# Designing a minibinder for arsenate reductase

The target is arsenate reductase from Marivirga atlantica.

Target sequence: MEINFIYNSNALQEREALGYVKSLGNHKINETDVYNNALTERMLADIARKLNVMVSDLLDPENDKYKDELKDADFEDNDILKMICEDFSLLRTPIMLFKEGAKFVKSPYDTNSIDMALEDIQSTMANSDEK

Starting binder: MKDKDKDSGESRRERRRRQQEEYFAKADKIDARWLQAAADGTLSVEDFTDEEISTIQGALQFQYGVKFPRGVTPEEVIAAARRYFRRQ

Folding the sequences together gives this model.
């Protein structure tokens, strides 16, 4: 099964999470590093749709700028998308994309969190196409 | 009440969901235009704004698996779209 792993290559924990997922050897992992590949406003909007969340939910709740400036503000979706594309530290990463949807990796330093996200993906893909 | 929109009692979350849906409706119209132009062999950077070309780039990357480096130009995006659909 093919998964696009969207991550921040400046974050050690996210690089380690990618390495863990690849070591399992049961999925084809395509990497998207937010700092080396174009990640456009359209792609971010599509990711929010696949996650079944609002654009504002793409903002990392642990980010200091989010907590201090954005959490209680009423920005339009276009402004949020633009802000993320100007500063990818605002984007909640990692994200696993697959054919039928997407999942956040909530705690990239915790292999249980990663395993749970992968189990959800496997369940979703098995239900959609049992070949 | 000041976070609500237009007397409807629509919450902030509901307004944002509606805005997201409007965004995709607009993107779908842009996709219809550029995909038709690509099929016709008439796709030109001059027919689209930079914002519309960003939508085309997103479609190429997300839906068609074309990868671009950061800093790609609108002209490069359109050239890649032409190459992709010429090969069909």
């Amino acid at each position: 099964m093919e998964i696009n792993f969207i991550y921040n290559s400046n974050a050690l924990q996210e690089r380690e999470a990618l390495g863990y997922v690849k070591s399992l050897g049961n999925h084809k992992i395509n990497e998207t590093d937010v700092y080396n590949n174009a990640l456009t406003e359209r792609m971010l909007a599509d990711i929010a749709r696949k996650l079944n969340v609002m654009v504002s939910d793409l903002l990392d709740p642990e980010n200091d700028k989010y907590k201090d400036e954005l959490k209680d503000a009423d920005f339009e979706d276009n402004d949020i998308l633009k802000m993320i594309c100007e500063d990818f530290s605002l984007l909640r990463t990692p994200i696993m994309l697959f054919k039928e949807g997407a999942k956040f990796v909530k705690s990239p330093y915790d292999t249980n969190s990663i395993d749970m996200a992968l189990e959800d993906i496997q369940s979703t893909m098995a239900n959609s196409d049992e070949k | 009440m000041k976070d609500k929109d237009k007397d409807s009692g629509e919450s902030r979350r509901e307004r944002r969901r509606r805005q997201q849906e409007e965004y995709f409706a607009k993107a779908d119209k842009i996709d219809a235009r550029w995909l038709q132009a690509a099929a016709d062999g008439t796709l030109s950077v001059e027919d689209f704004t930079d914002e519309e070309i960003s939508t085309i780039q997103g479609a190429l990357q997300f839906q068609y698996g074309v990868k671009f480096p950061r800093g790609v130009t609108p002209e490069e995006v359109i050239a890649a779209a032409r190459r992709y659909f010429r090969r069909q």

Every structure and binding effect described here is a computational prediction, not a measurement.

## Mutant 1

Problem: How do G58->H in the binder's second helix and R70->V in its loop affect the starting design?

Solution: They are predicted to weaken binding. G58 lies just off target T40 and R42, while R70 hydrogen-bonds to the backbone of target V34 and rests against Y35, N36 and F88. The mutant has no reliable pose, so either crowding or lost contacts could be responsible.

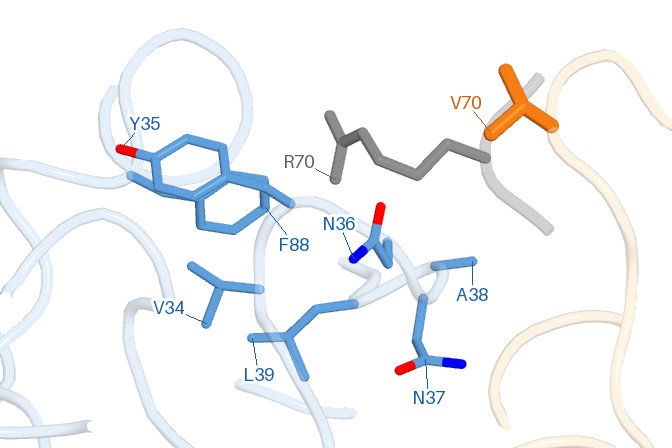
R70->V overlaid on the earlier pose near target V34, Y35, N36 and F88, with the old side chain gray, the new one orange and target residues blue. Only one of the repeated predictions is pictured each time, with dashes for its possible hydrogen bonds; the discussion ignores those that don't recur across predictions.

## Mutant 2

Problem: What happens with A27->Y in the first helix and R70->Q?

Solution: Computed binding goes down. A27 only grazes target R42, and tyrosine may not fit there; glutamine also has less reach than R70. Without a dependable pose, both explanations remain guesses.

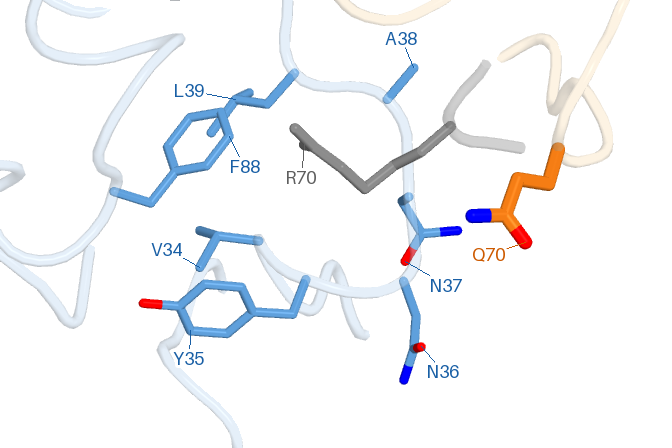
R70->Q overlaid on the earlier pose near target V34, Y35 and F88.

## Mutant 3

Problem: How does the design fare with F62->M and Y64->F in the second helix?

Solution: It is a far better predicted binder and becomes the running best, carrying both mutations forward. M62 keeps phenylalanine's contacts with target M43, D46, K50 and L97 and adds I47, although binder R12 loses its salt bridge to target D74. Flexible methionine plausibly fits this largely hydrophobic patch better. Neither residue at 64 steadily touches the target, but an indirect contribution is possible.

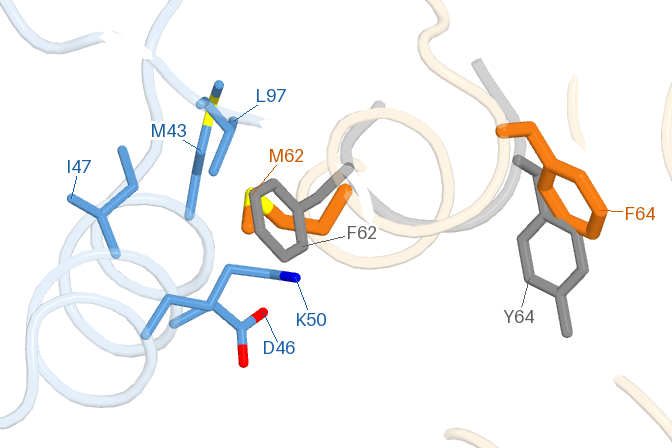
F62->M and Y64->F, with target M43, I47 and L97.

## Mutant 4

Problem: What do G58->N and the loop mutation K67->R do to the running best?

Solution: Computed binding drops sharply. G58 skims target T40, R42 and M43, and K67 hydrogen-bonds to the backbone of target E31. No convincing pose emerges. Arginine preserves the charge, so adding a side chain at 58 seems the likelier problem.

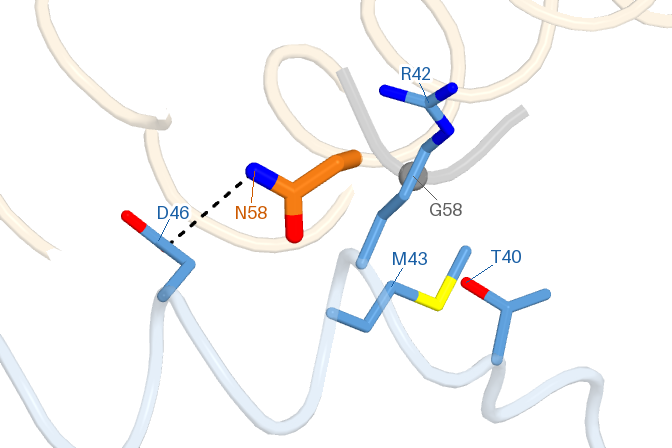
G58->N beside target T40, R42 and M43.

## Mutant 5

Problem: What follows from Q61->L in the second helix and F68->Q in the loop?

Solution: The pair is predicted to be very harmful. Leucine still touches target M43 but cannot make Q61's hydrogen bond to the backbone of target A38, a plausible cost. Position 68 bonds to A38 through its own backbone, and that link survives.

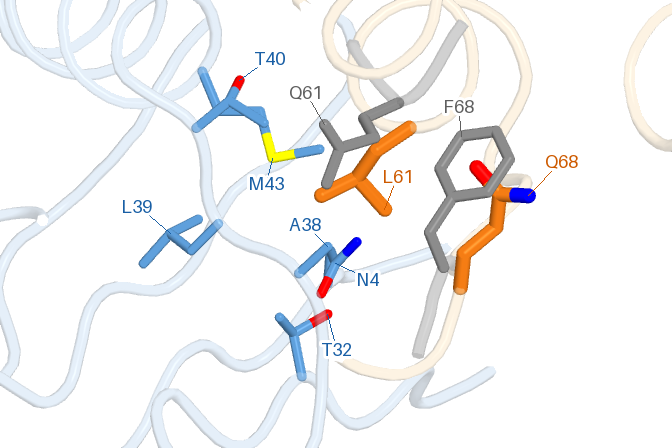
Q61->L and F68->Q near target A38 and M43.

## Mutant 6

Problem: How do the second-helix mutations G58->E and A59->D fare?

Solution: They are predicted to weaken binding greatly. Both original residues sit at the edge of target R42. Acids might seem suitable partners for arginine, but no reliable pose results, perhaps because there is too little room.

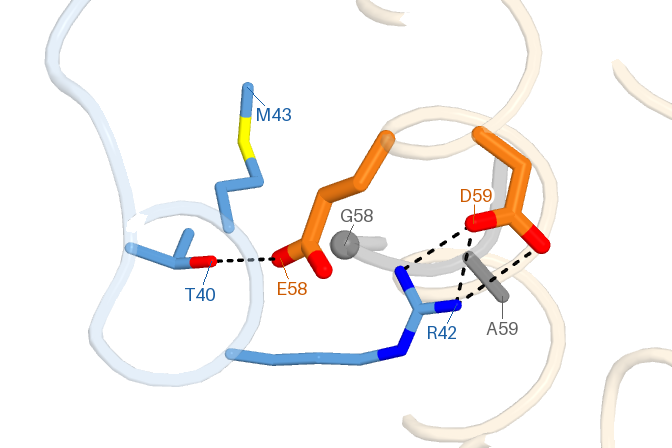
G58->E and A59->D beside target T40, R42 and M43.

## Mutant 7

Problem: What is the effect of D31->G in the first helix with M62->F?

Solution: Computed binding falls steeply. Glycine forfeits D31's salt bridge to target R42 and may loosen the helix. The pose shifts, with F62 reaching target N4 and I6 but leaving D46 and K50. Either mutation could account for the decline.

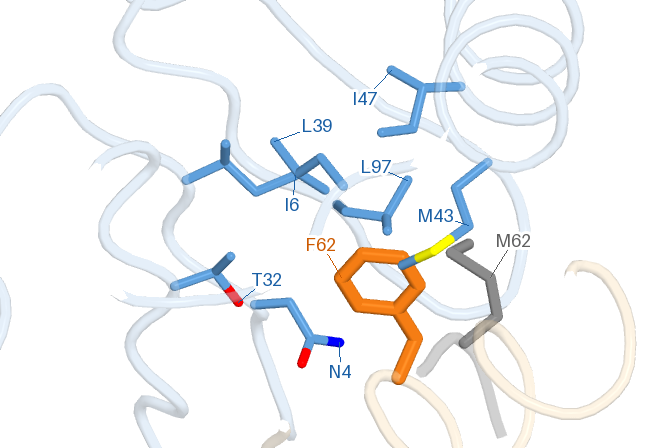
M62->F near target N4, I6, M43 and I47, with the old binder overlaid on the new pose.

## Mutant 8

Problem: What happens with G58->Y and A59->Y?

Solution: The mutant is a much poorer predicted binder. Large rings replace tiny residues facing target R42, and no trustworthy pose is found. They probably hold the helix away from the target.

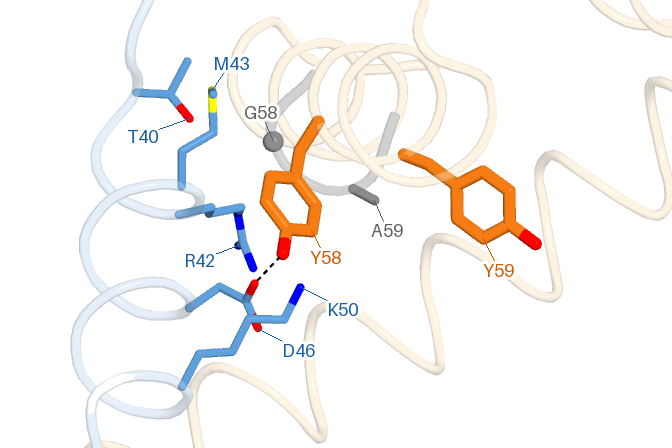
G58->Y and A59->Y near target T40, R42 and M43.

## Mutant 9

Problem: How does F24->I in the first helix perform alongside A59->M?

Solution: The combination is predicted to weaken binding severely. F24 lies across target A45, D46 and R49, a surface that branched isoleucine may cover poorly, while methionine may crowd target R42. The pose is too uncertain to distinguish these causes.

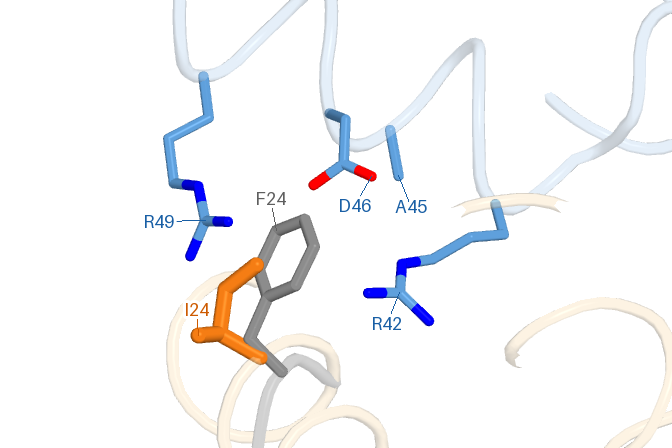
F24->I overlaid on the earlier pose near target A45, D46 and R49.

## Mutant 10

Problem: What results from S54->K in the second helix with Q61->L?

Solution: Computed binding goes down substantially. Position 54 has only marginal contact with target T40 before and after, and binder R12 regains its salt bridge to target D74. Leucine again removes the hydrogen bond to target A38, strengthening the inference that Q61's amide matters.

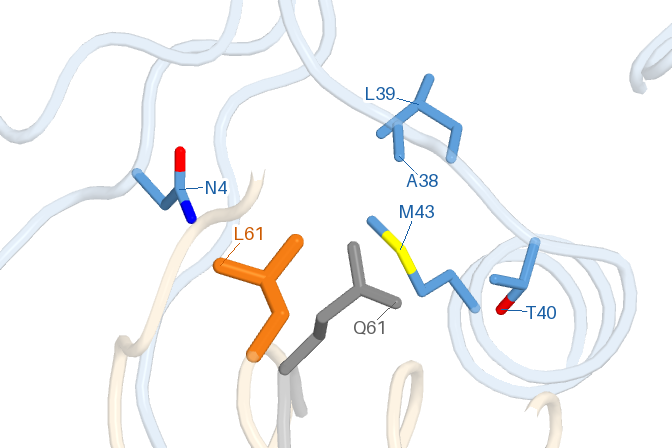
Q61->L near target A38, T40 and M43.

## Mutant 11

Problem: How do Q20->M and Y23->F in the first helix change things?

Solution: They are predicted to strengthen binding, and both enter the running best. Q20 leans on target R49, whereas M20 contacts target V55 and D77. Y23 rests on target A45, and F23 extends this to E41, R42 and L81. Less polar side chains appear to settle better here, though the credit cannot be divided.

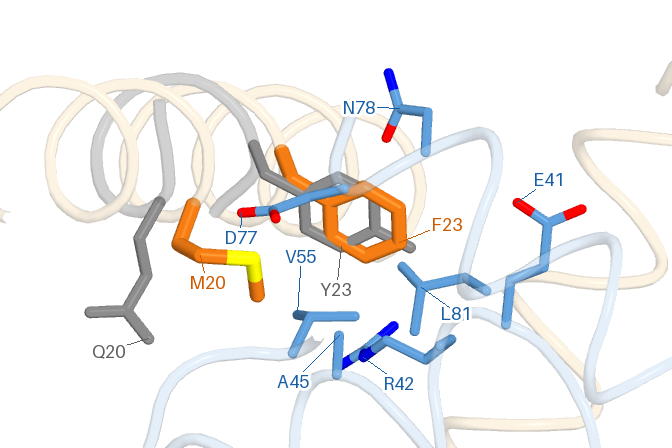
Y23->F and Q20->M among target R42, A45, V55, D77 and L81.

## Mutant 12

Problem: What do F23->Y and the third-helix mutation E76->D do?

Solution: Computed binding declines. Tyrosine gains a hydrogen bond to the backbone of target R42 but loses target E41 and L81. Binder position 76 makes no lasting contact in either form, so the hydroxyl probably costs more in packing than it repays.

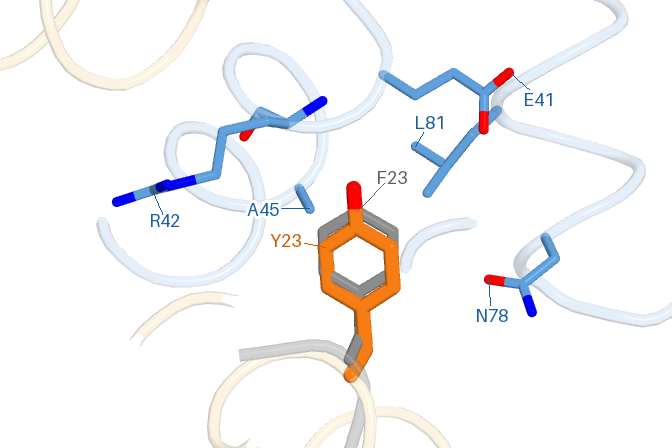
F23->Y near target E41, R42, A45 and L81.

## Mutant 13

Problem: How does M62->W fare with the loop mutation P69->R?

Solution: The result is a far poorer predicted binder. Tryptophan reaches target N4 and I6 and hydrogen-bonds to the backbone of M43, but leaves K50. Position 69 stays peripheral, while binder R70 loses its hydrogen bond to target Y35. The bulky ring may fit awkwardly, or losing proline may relax the loop.

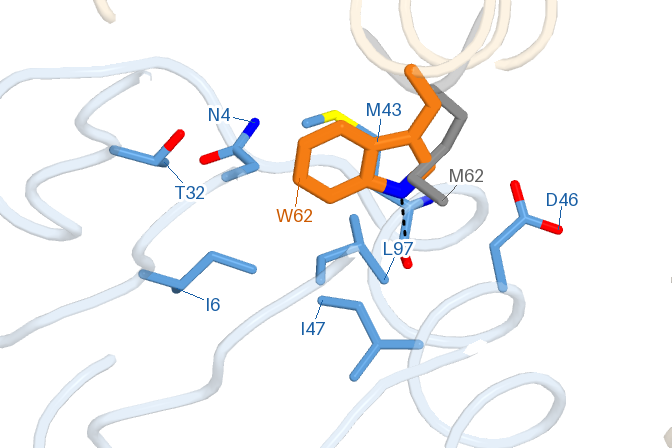
M62->W near target N4, I6, M43 and I47.

## Mutant 14

Problem: What is the outcome of R15->N and F24->Y in the first helix?

Solution: They are predicted to be harmful. Asparagine gives up R15's salt bridge to target D74, and binder R16 loses its own to target D77. Y24 adds hydrogen bonds to target A45 and D46, apparently without making up the loss.

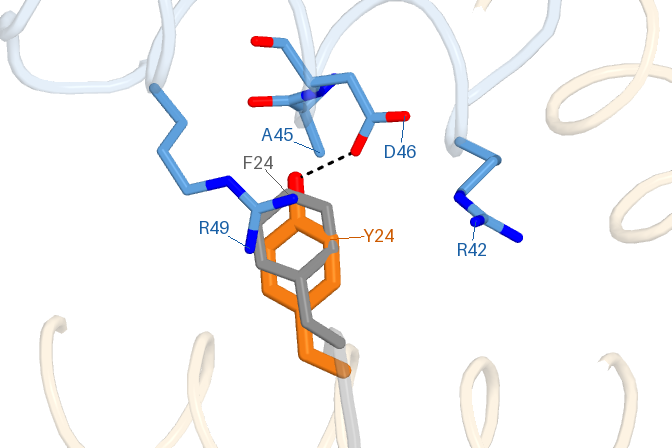
F24->Y near target A45, D46 and R49.

## Mutant 15

Problem: What happens with D31->N and R70->M?

Solution: Computed binding goes far down. Neutral asparagine cannot form D31's salt bridge to target R42, and methionine lacks the polar tip with which R70 can bond to the target backbone at V34 and Y35. With no credible pose, these causes are inferred.

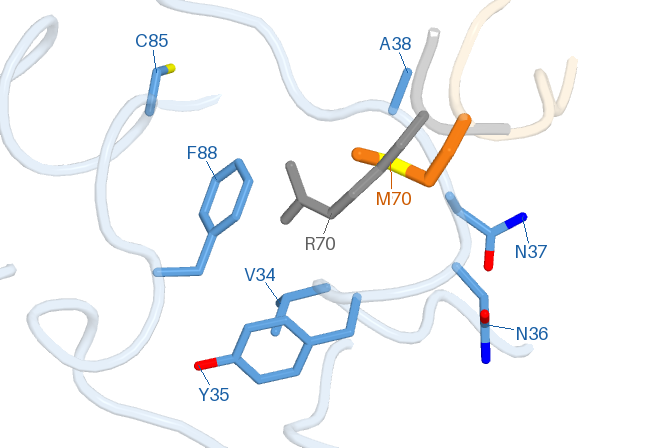
R70->M near target V34, Y35 and F88.

## Mutant 16

Problem: How do F23->G and the second-helix mutation Q57->N perform?

Solution: The mutant is a poorer predicted binder. Glycine abandons target E41, R42, A45 and L81, and binder M20 loses its contacts too. N57 still touches target T40, so the missing ring is the likelier cause.

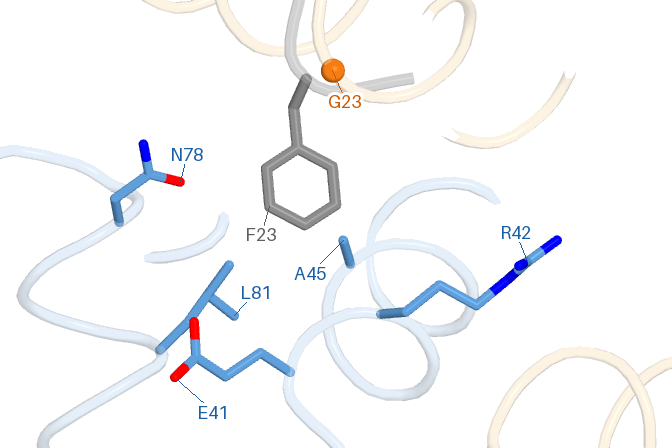
F23->G near target E41, R42, A45 and L81.

## Mutant 17

Problem: What do M20->A and Q57->K do?

Solution: They are predicted to weaken binding considerably. Alanine cannot reach target V55 or D77, and binder R15 and Q19 lose their links to target D74 and E76, respectively. K57 stays against target T40 but adds a positive charge near target R42. Either could contribute.

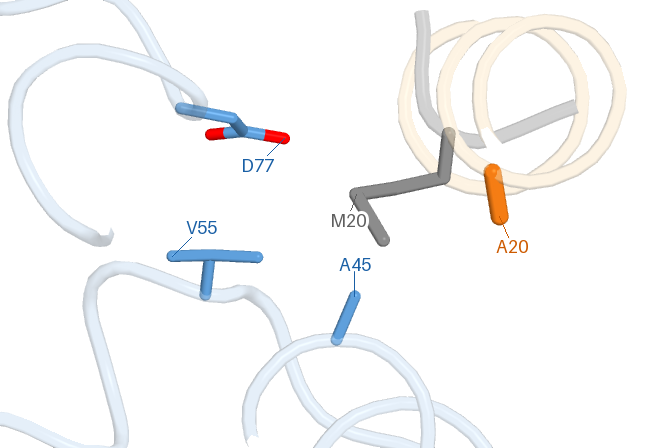
M20->A near target A45, V55 and D77.

## Mutant 18

Problem: What follows from R15->N with M62->A?

Solution: Computed binding falls heavily. The salt bridge from binder position 15 to target D74 disappears, and A62 retains only target D46, leaving M43, I47, K50 and L97. The decline exceeds that of the other R15->N mutant, suggesting that the emptied patch matters.

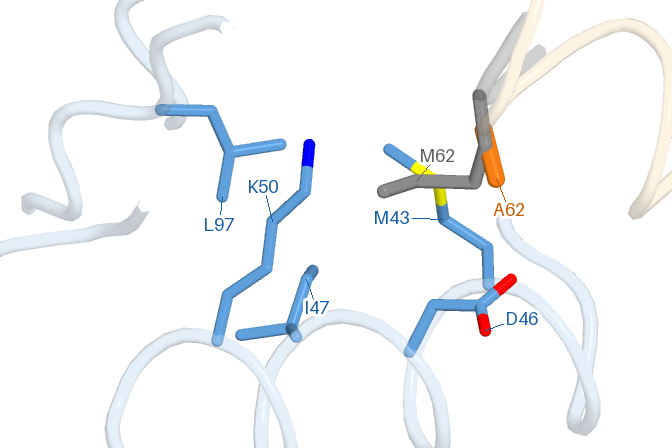
M62->A near target M43, D46, I47 and L97.

## Mutant 19

Problem: How does the design respond to M20->Q and R70->Y?

Solution: The pair is predicted to be harmless but no improvement, so the running best stands. Q20 leaves target V55 and only brushes D77. Y70 loses the hydrogen bonds to target Y35 and N36 but keeps the one to V34 and lies against N36, N37, A38 and F88. Both mutations may be tolerated, or their effects may cancel.

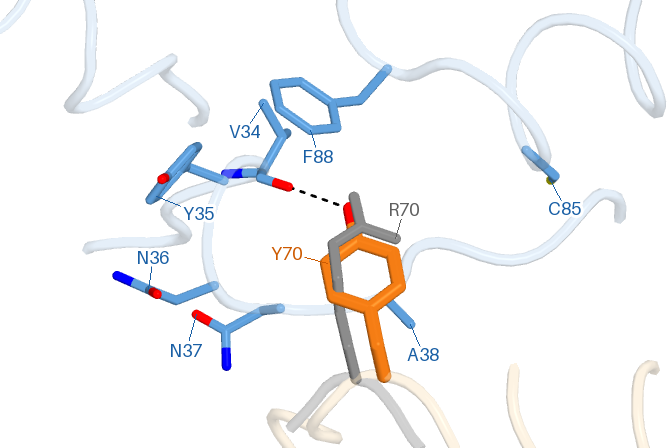
R70->Y near target V34, N36, N37 and F88.

## What the target wants

The best design is mutant 11, a far better predicted binder than the start, carrying Q20->M, Y23->F, F62->M and Y64->F.

Final binder: MKDKDKDSGESRRERRRRQMEEFFAKADKIDARWLQAAADGTLSVEDFTDEEISTIQGALQMQFGVKFPRGVTPEEVIAAARRYFRRQ

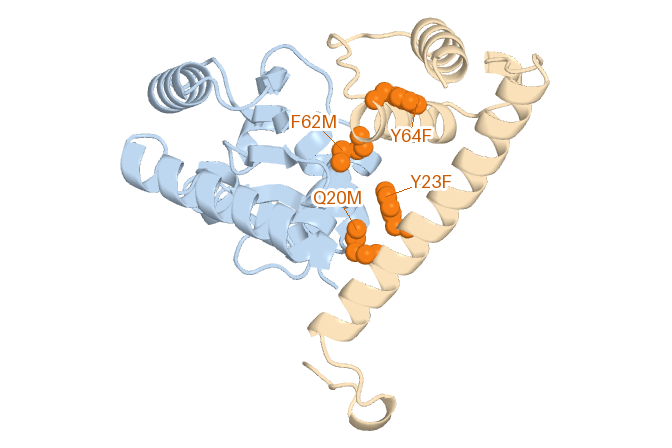
The final complex, with the target pale blue, the binder pale orange and side chains that differ from the start as orange spheres.

Every mutant changes two positions, so individual preferences are inferences. The predictions favor methionine at binder position 62 against target M43, I47 and L97, over aromatic rings or alanine. They favor phenylalanine at 23, reaching target L81, and at 24, across target A45 and R49. Methionine suits position 20, though glutamine may also serve.

Around this packing, they favor binder R15 opposite target D74, binder D31 opposite target R42, and binder Q61 hydrogen-bonding to the backbone of target A38. Binder position 70 appears to need a large side chain able to hydrogen-bond to target V34 while touching F88, as arginine and tyrosine do.

The predictions argue against enlarging binder G58 or A59, removing those polar links, or trading good hydrophobic packing for an extra hydrogen bond.